Tuning a nanobody against a TlpA family reductase

The surface this nanobody covers is a stretch of hydrophobic strands, bordered by helices and by loops that carry acidic side chains. It belongs to a TlpA family protein disulfide reductase from Sphingobacteriaceae. Every structure here is a computer model, and every effect on binding is predicted rather than measured.

The target sequence is: MRGQVVLIDFWGSWCGPCKVSMPHLKGLYSKYKENGFEIVGIAQEHGKTLEVSKNSWNNAIGELGLEWINVLNNDGKEQFDIVKAYHVRGFPTKILLDEEGKVLLRVTASATNDIDRALQDIYGF

The starting nanobody is: QVQLVESGGGLVQAGGSLRLSCAVSGRTSDIVLAGWFRQAPGKEREFVATIYWKAGLALYADSVKGRFTISRDTAKNMVFLQMNSLKIEDTALYYCAVIGSRTISSVAKPGEYDYWGQGTQVTVSS

The two are predicted to dock like this:
Amino acid sequence: MRGQVVLIDFWGSWCGPCKVSMPHLKGLYSKYKENGFEIVGIAQEHGKTLEVSKNSWNNAIGELGLEWINVLNNDGKEQFDIVKAYHVRGFPTKILLDEEGKVLLRVTASATNDIDRALQDIYGF
Amino acid sequence: QVQLVESGGGLVQAGGSLRLSCAVSGRTSDIVLAGWFRQAPGKEREFVATIYWKAGLALYADSVKGRFTISRDTAKNMVFLQMNSLKIEDTALYYCAVIGSRTISSVAKPGEYDYWGQGTQVTVSS
């Protein structure tokens, strides 16, 4: 039975350390996506308008070649703010969740070794 | 190309429970998110809950968190909303909706959702 594990990646186009980690995340995604691993990128942008923020976000997705689910947290915050819901205080933050939504691991630095070890333990390779 | 049909609405007393169902048909392989919105008379359609189709991660509006549970069955192409501790202010027409895009500008805005059901009425009485 494959594990339905989600990595939430809190980032922004303005965040150098976030972007440095993207090649490694792409490697993890390629390695595990057929086994039920999903990445959800949650971006918070700092444009002066929503339109500027959307443009920066879309440009960064294209430039970085991000192929997983990407969600912008700049609009609709009065109804739901994902960054606030997960108590994210800074970027980068990566949160690994099990299929029930329980937090398995929370990393607040660009180093992803703990994530690598967790995924290897879950999937066995 | 995707059709959604809601069911399970009805009249219920405050404090009661209802379970809404949404049958999804057509080209379902591209579904990324499935969610529920509601619209009370004279108000705008508002976000209730959404669930990542494959991963099962659920997100809730603050107004329903702790009372409502969204779930899905990908084998049967069903989305559900279990509504507990219902309040008079939960009275609304409830819509099922899905997103087929992997780039999502907001999970909470109706304009982001590609396909919609007809709605099912939930009426909560004192």

Numbering runs sequentially along each chain, not by an antibody scheme. Mutations are always in the binder, and each design is built on and compared with the best so far, the working design.

We begin in CDR3 with S106G+K109R. Ser106 hydrogen-bonds to the backbone of target Asp75, and Lys109 forms a salt bridge with the same aspartate. Predicted affinity is essentially unchanged. Gly106 loses its hydrogen bond, while Arg109 pairs with target Asp75 and Glu78, so loss and gain may cancel. We keep the starting sequence.

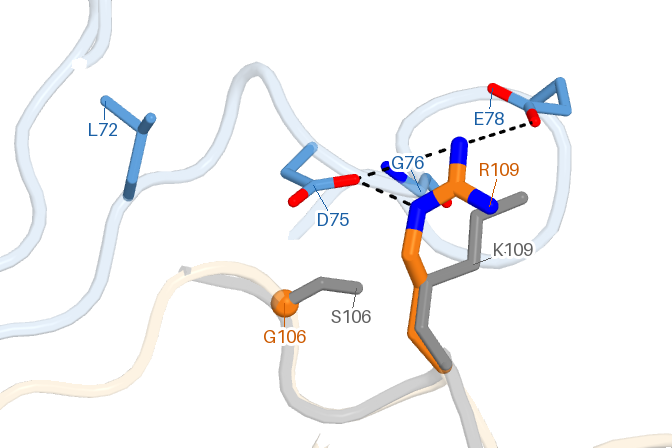
S106G+K109R near target Asp75 and Glu78, with old side chains in gray, new ones in orange and target residues in blue. The close-ups each come from a single predicted structure, whose polar contacts are dashed; a bond that most other predictions lack is treated as absent in the text.

Now consider R102V+I104F. In CDR3, Arg102 touches target Tyr29, Glu38, Glu67 and Ile69, Ile104 rests on Val71, and both pair backbone to backbone with the strand around Asn70. This design is a far poorer predicted binder. Val102 keeps only its backbone bond, and Phe104 loses the one to target Leu72. The pair probably loosens an anchor.

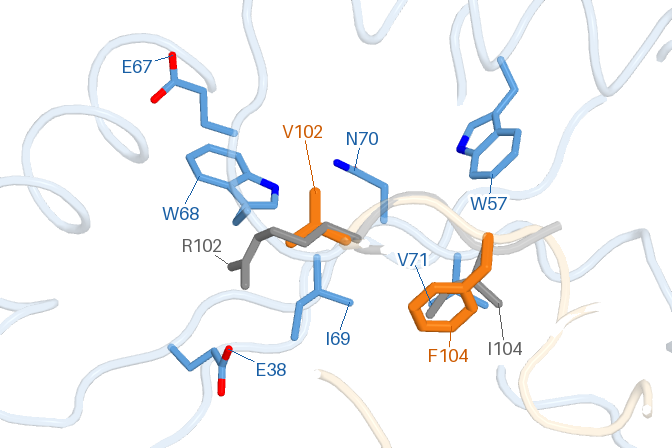
R102V+I104F beside target Glu38, Glu67, Ile69, Asn70 and Val71.

K109L on its own replaces the lysine that pairs with target Asp75. Predicted affinity increases, and this becomes the working design. Leu109 lies against target Asp75 and Gly76, while binder Val107 gains Ile82 and Ala108 gains Gln79. An exposed salt bridge competes with water, and snug packing may be worth more here.

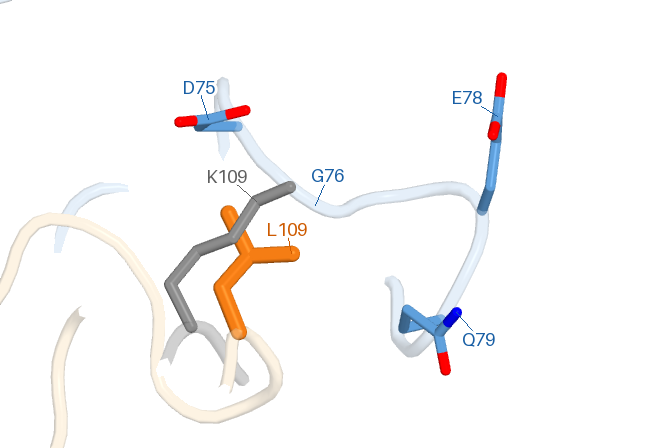
K109L near target Asp75, Gly76 and Gln79.

In L57F+V107W, the CDR2 leucine starts out on target Ile8 and Leu97, and the CDR3 valine on Val71 and Ile82. The design underperforms in silico. Phe57 adds target Tyr86 and Trp107 adds Ile42, so the new contacts don't explain the decline, though one ring or both may be too bulky.

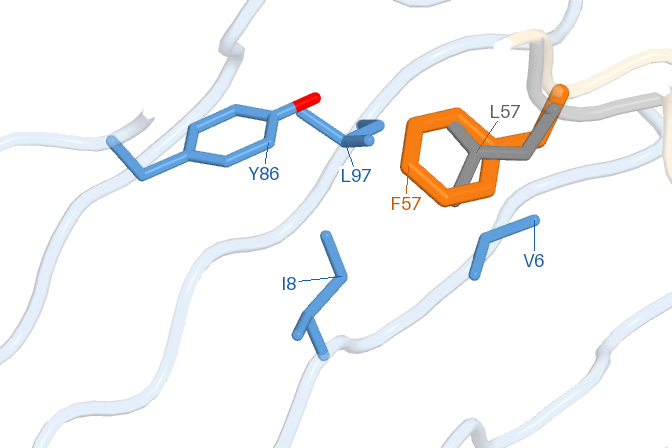
L57F among target Ile8, Tyr86 and Leu97.

S105N+L109P changes a CDR3 serine that only grazes target Lys54, Trp57, Leu72 and Asp75, plus the leucine on Asp75 and Gly76. It is predicted to bind much worse. The model finds no reliable placement, so we cannot read contacts. Proline may distort the loop, but the asparagine could also be responsible.

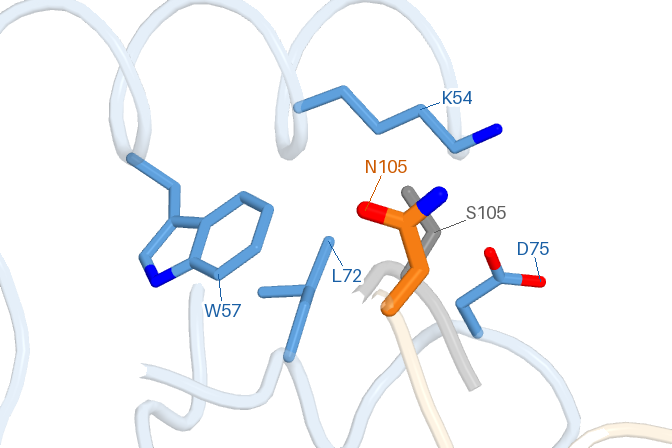
S105N with target Lys54, Trp57, Leu72 and Asp75.

K54R+R102K swaps two basic residues. Binder Lys54, in CDR2, forms a salt bridge with target Glu38 and a backbone hydrogen bond to Gln4, while Arg102 now bonds to the backbones of Glu67 and Asn70. The result is a better predicted binder, and we carry both mutations forward. Arg54 keeps the salt bridge but loses Gln4, and Lys102 keeps both bonds while packing on target Ile69. That packing may help, though neither mutation is tested alone.

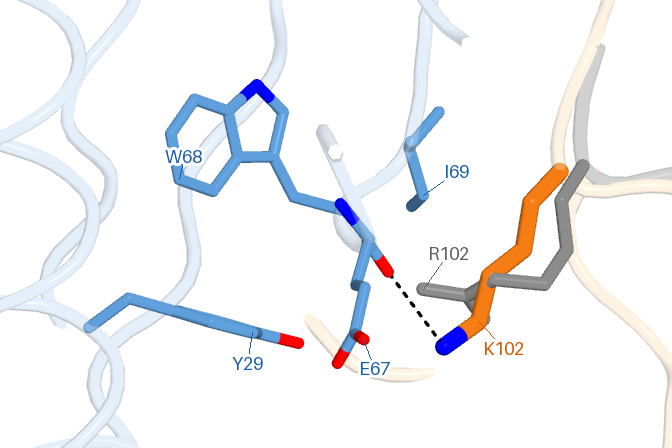
R102K near target Tyr29, Glu67 and Ile69.

Next door in CDR2, A55P replaces an alanine that just brushes target Val6, Glu38 and Glu99. Predicted affinity holds steady. Proline settles against Val6 and Glu38, apparently to little benefit, and the alanine stays.

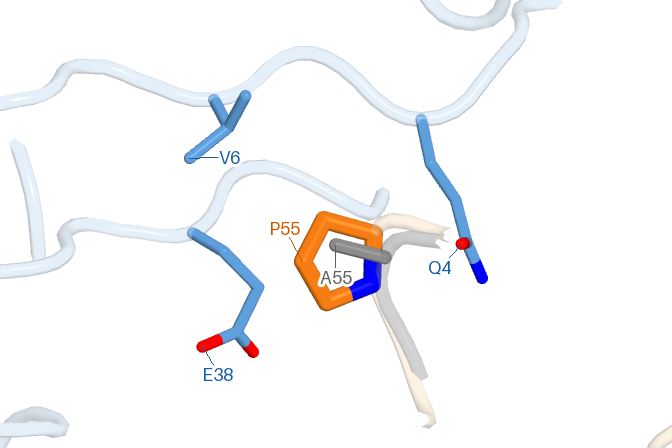
A55P beside target Gln4, Val6 and Glu38.

A55P+V107I combines that mutation with a change to the valine on target Val71 and Ile82. It performs about the same in silico. Pro55 packs as before and Ile107 also reaches target Phe80, which suggests there is room for another methyl group but no need for it.

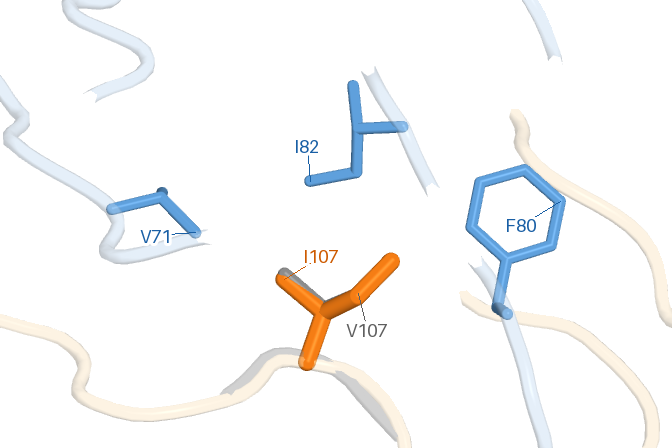
V107I among target Val71, Phe80 and Ile82.

L109G removes the side chain lying on target Asp75 and Gly76. Predicted affinity decreases sharply. Glycine makes no lasting contact, and binder Ala108 loses target Gln79. Lost packing and a more flexible loop are both plausible causes.

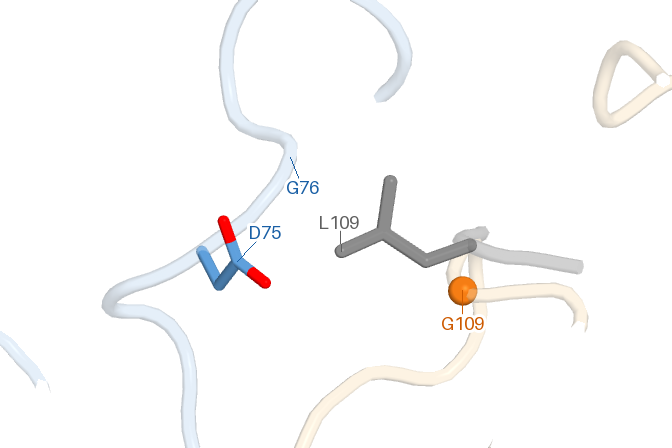
L109G opposite target Asp75 and Gly76.

R54N+L109K alters the arginine paired with target Glu38 and that same leucine. This design is expected to be a weaker binder. Asn54 gives up the salt bridge. Lys109 gains bridges to target Asp75 and Glu78, but its neighbors' contacts with Ile82 and Gln79 disappear. This fits the earlier preference for leucine, although the asparagine may contribute.

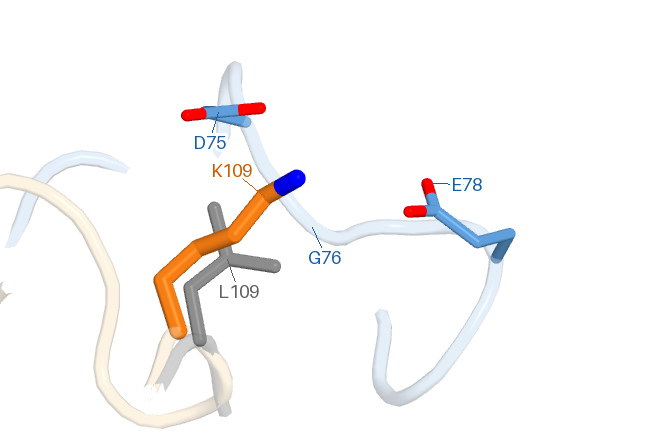
L109K near target Asp75, Gly76 and Glu78.

Y52F+E112Y takes a CDR2 tyrosine resting on target Val40 and Ile69, and a CDR3 glutamate with no stable target contact. It outperforms the working design in silico and takes its place. Phe52 extends to target Val71, while Tyr112 packs against and hydrogen-bonds to target Lys54 and Asp75. Shedding a hydroxyl may suit the hydrophobic patch, and removing a negative charge near Asp75 may help too, but we cannot divide the credit.

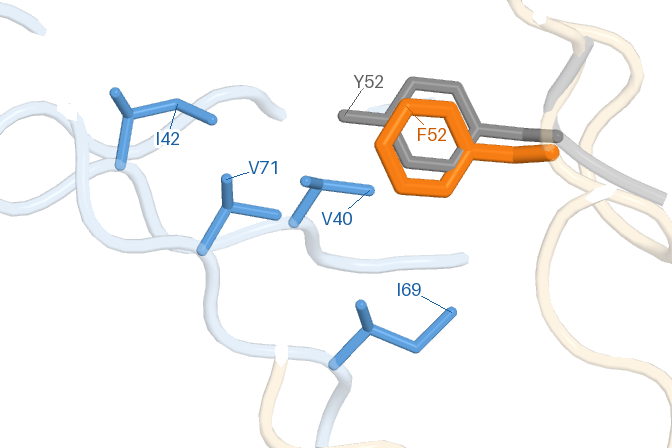
Y52F against target Val40, Ile69 and Val71.

S105T returns to the serine that skims target Lys54, Trp57, Leu72 and Asp75. It is predicted to bind about equally well. Thr105 touches target Lys54 while binder Tyr112 lets go of it, which looks like an even trade. The serine stays.

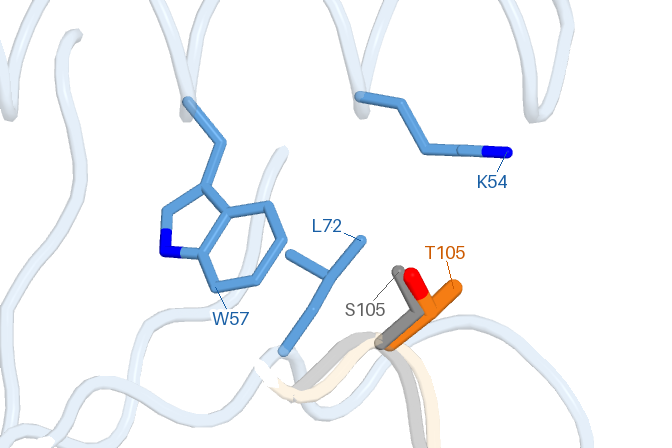
S105T beside target Lys54, Trp57 and Leu72.

In A55P+T103I, the alanine now sits on target Glu38 and the CDR3 threonine on Trp57. Predicted affinity hardly moves. Pro55 adds target Val6 and Ile103 adds Ile61, but these contacts seem dispensable, and we adopt neither.

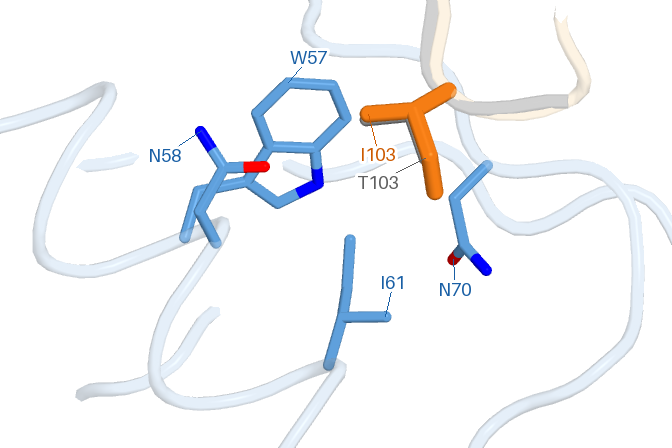
T103I near target Trp57 and Ile61.

A55G+I104V trims that alanine on target Glu38, along with the isoleucine that rests on Val71 and bonds to the backbones of Asn70 and Leu72. The design is a comparable predicted binder. Gly55 hardly reaches the target and binder Thr103 loses Trp57, but Val104 preserves its packing and both bonds, which probably matter more. The working design stands.

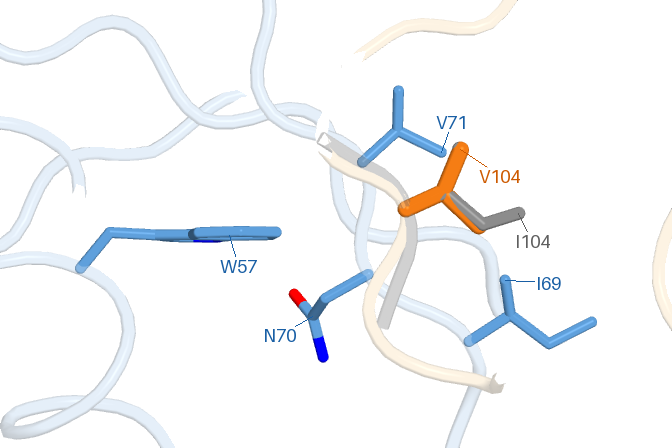
I104V along target Ile69, Asn70 and Val71.

I104V+Y112R pairs the same trimming over target Val71 with replacement of the tyrosine on target Lys54 and Asp75. Predicted affinity again stays level. Val104 holds its contacts, and Arg112 forms a salt bridge with Asp75 but sits near the positive charge of target Lys54, perhaps offsetting the gain. Neither is kept.

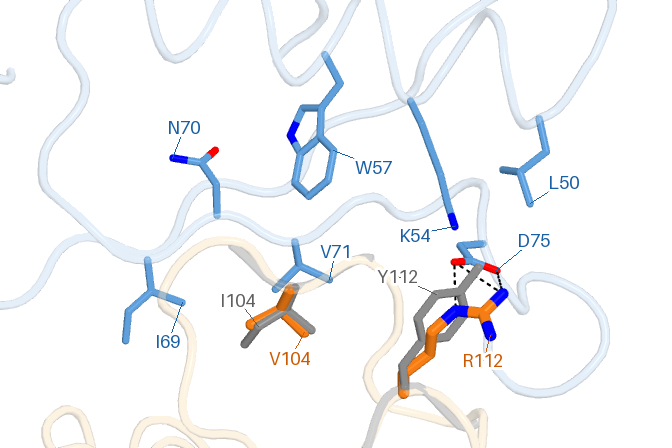
I104V+Y112R with target Lys54, Asn70, Val71 and Asp75.

The best design overall is therefore Y52F+K54R+R102K+K109L+E112Y, which is expected to be a much stronger binder than the starting nanobody and has a confidently modelled interface.

Its sequence is: QVQLVESGGGLVQAGGSLRLSCAVSGRTSDIVLAGWFRQAPGKEREFVATIFWRAGLALYADSVKGRFTISRDTAKNMVFLQMNSLKIEDTALYYCAVIGSKTISSVALPGYYDYWGQGTQVTVSS

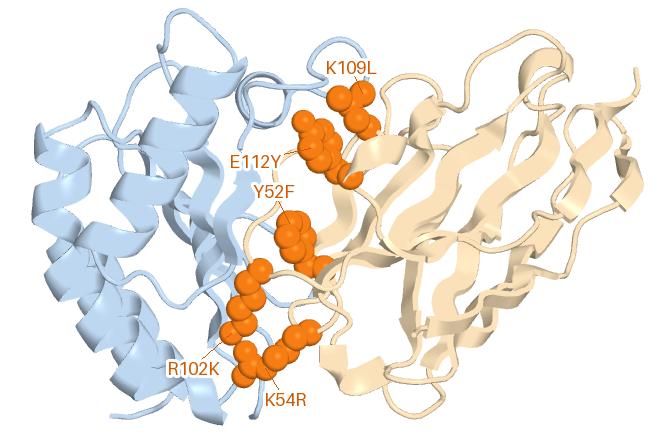
The final complex, with the target in pale blue, the binder in pale orange and the side chains that differ from the start as orange spheres.

So what does this target want? The predictions favor a CDR3 whose positions 102 and 104 pair with the target backbone at Asn70 and Leu72, with a long basic side chain at 102 and isoleucine or valine at 104. They favor hydrophobic cover, with binder Phe52 on target Val40, Ile69 and Val71, and binder Phe47, Leu57, Leu59 and Val107 across target Ile8, Phe80, Ile82 and Tyr86. At the rim, the favored design has a positive charge at binder 54 facing target Glu38, and tyrosine at 112 by Asp75, where arginine also seems acceptable. Position 55 is tolerant.

The clearest single preference is leucine at binder 109, over lysine and especially over glycine. The predictions also discourage the pairs R102V+I104F, S105N+L109P, L57F+V107W and R54N+L109K, without isolating either member. On this surface, an extra contact or salt bridge does not by itself make a better predicted binder.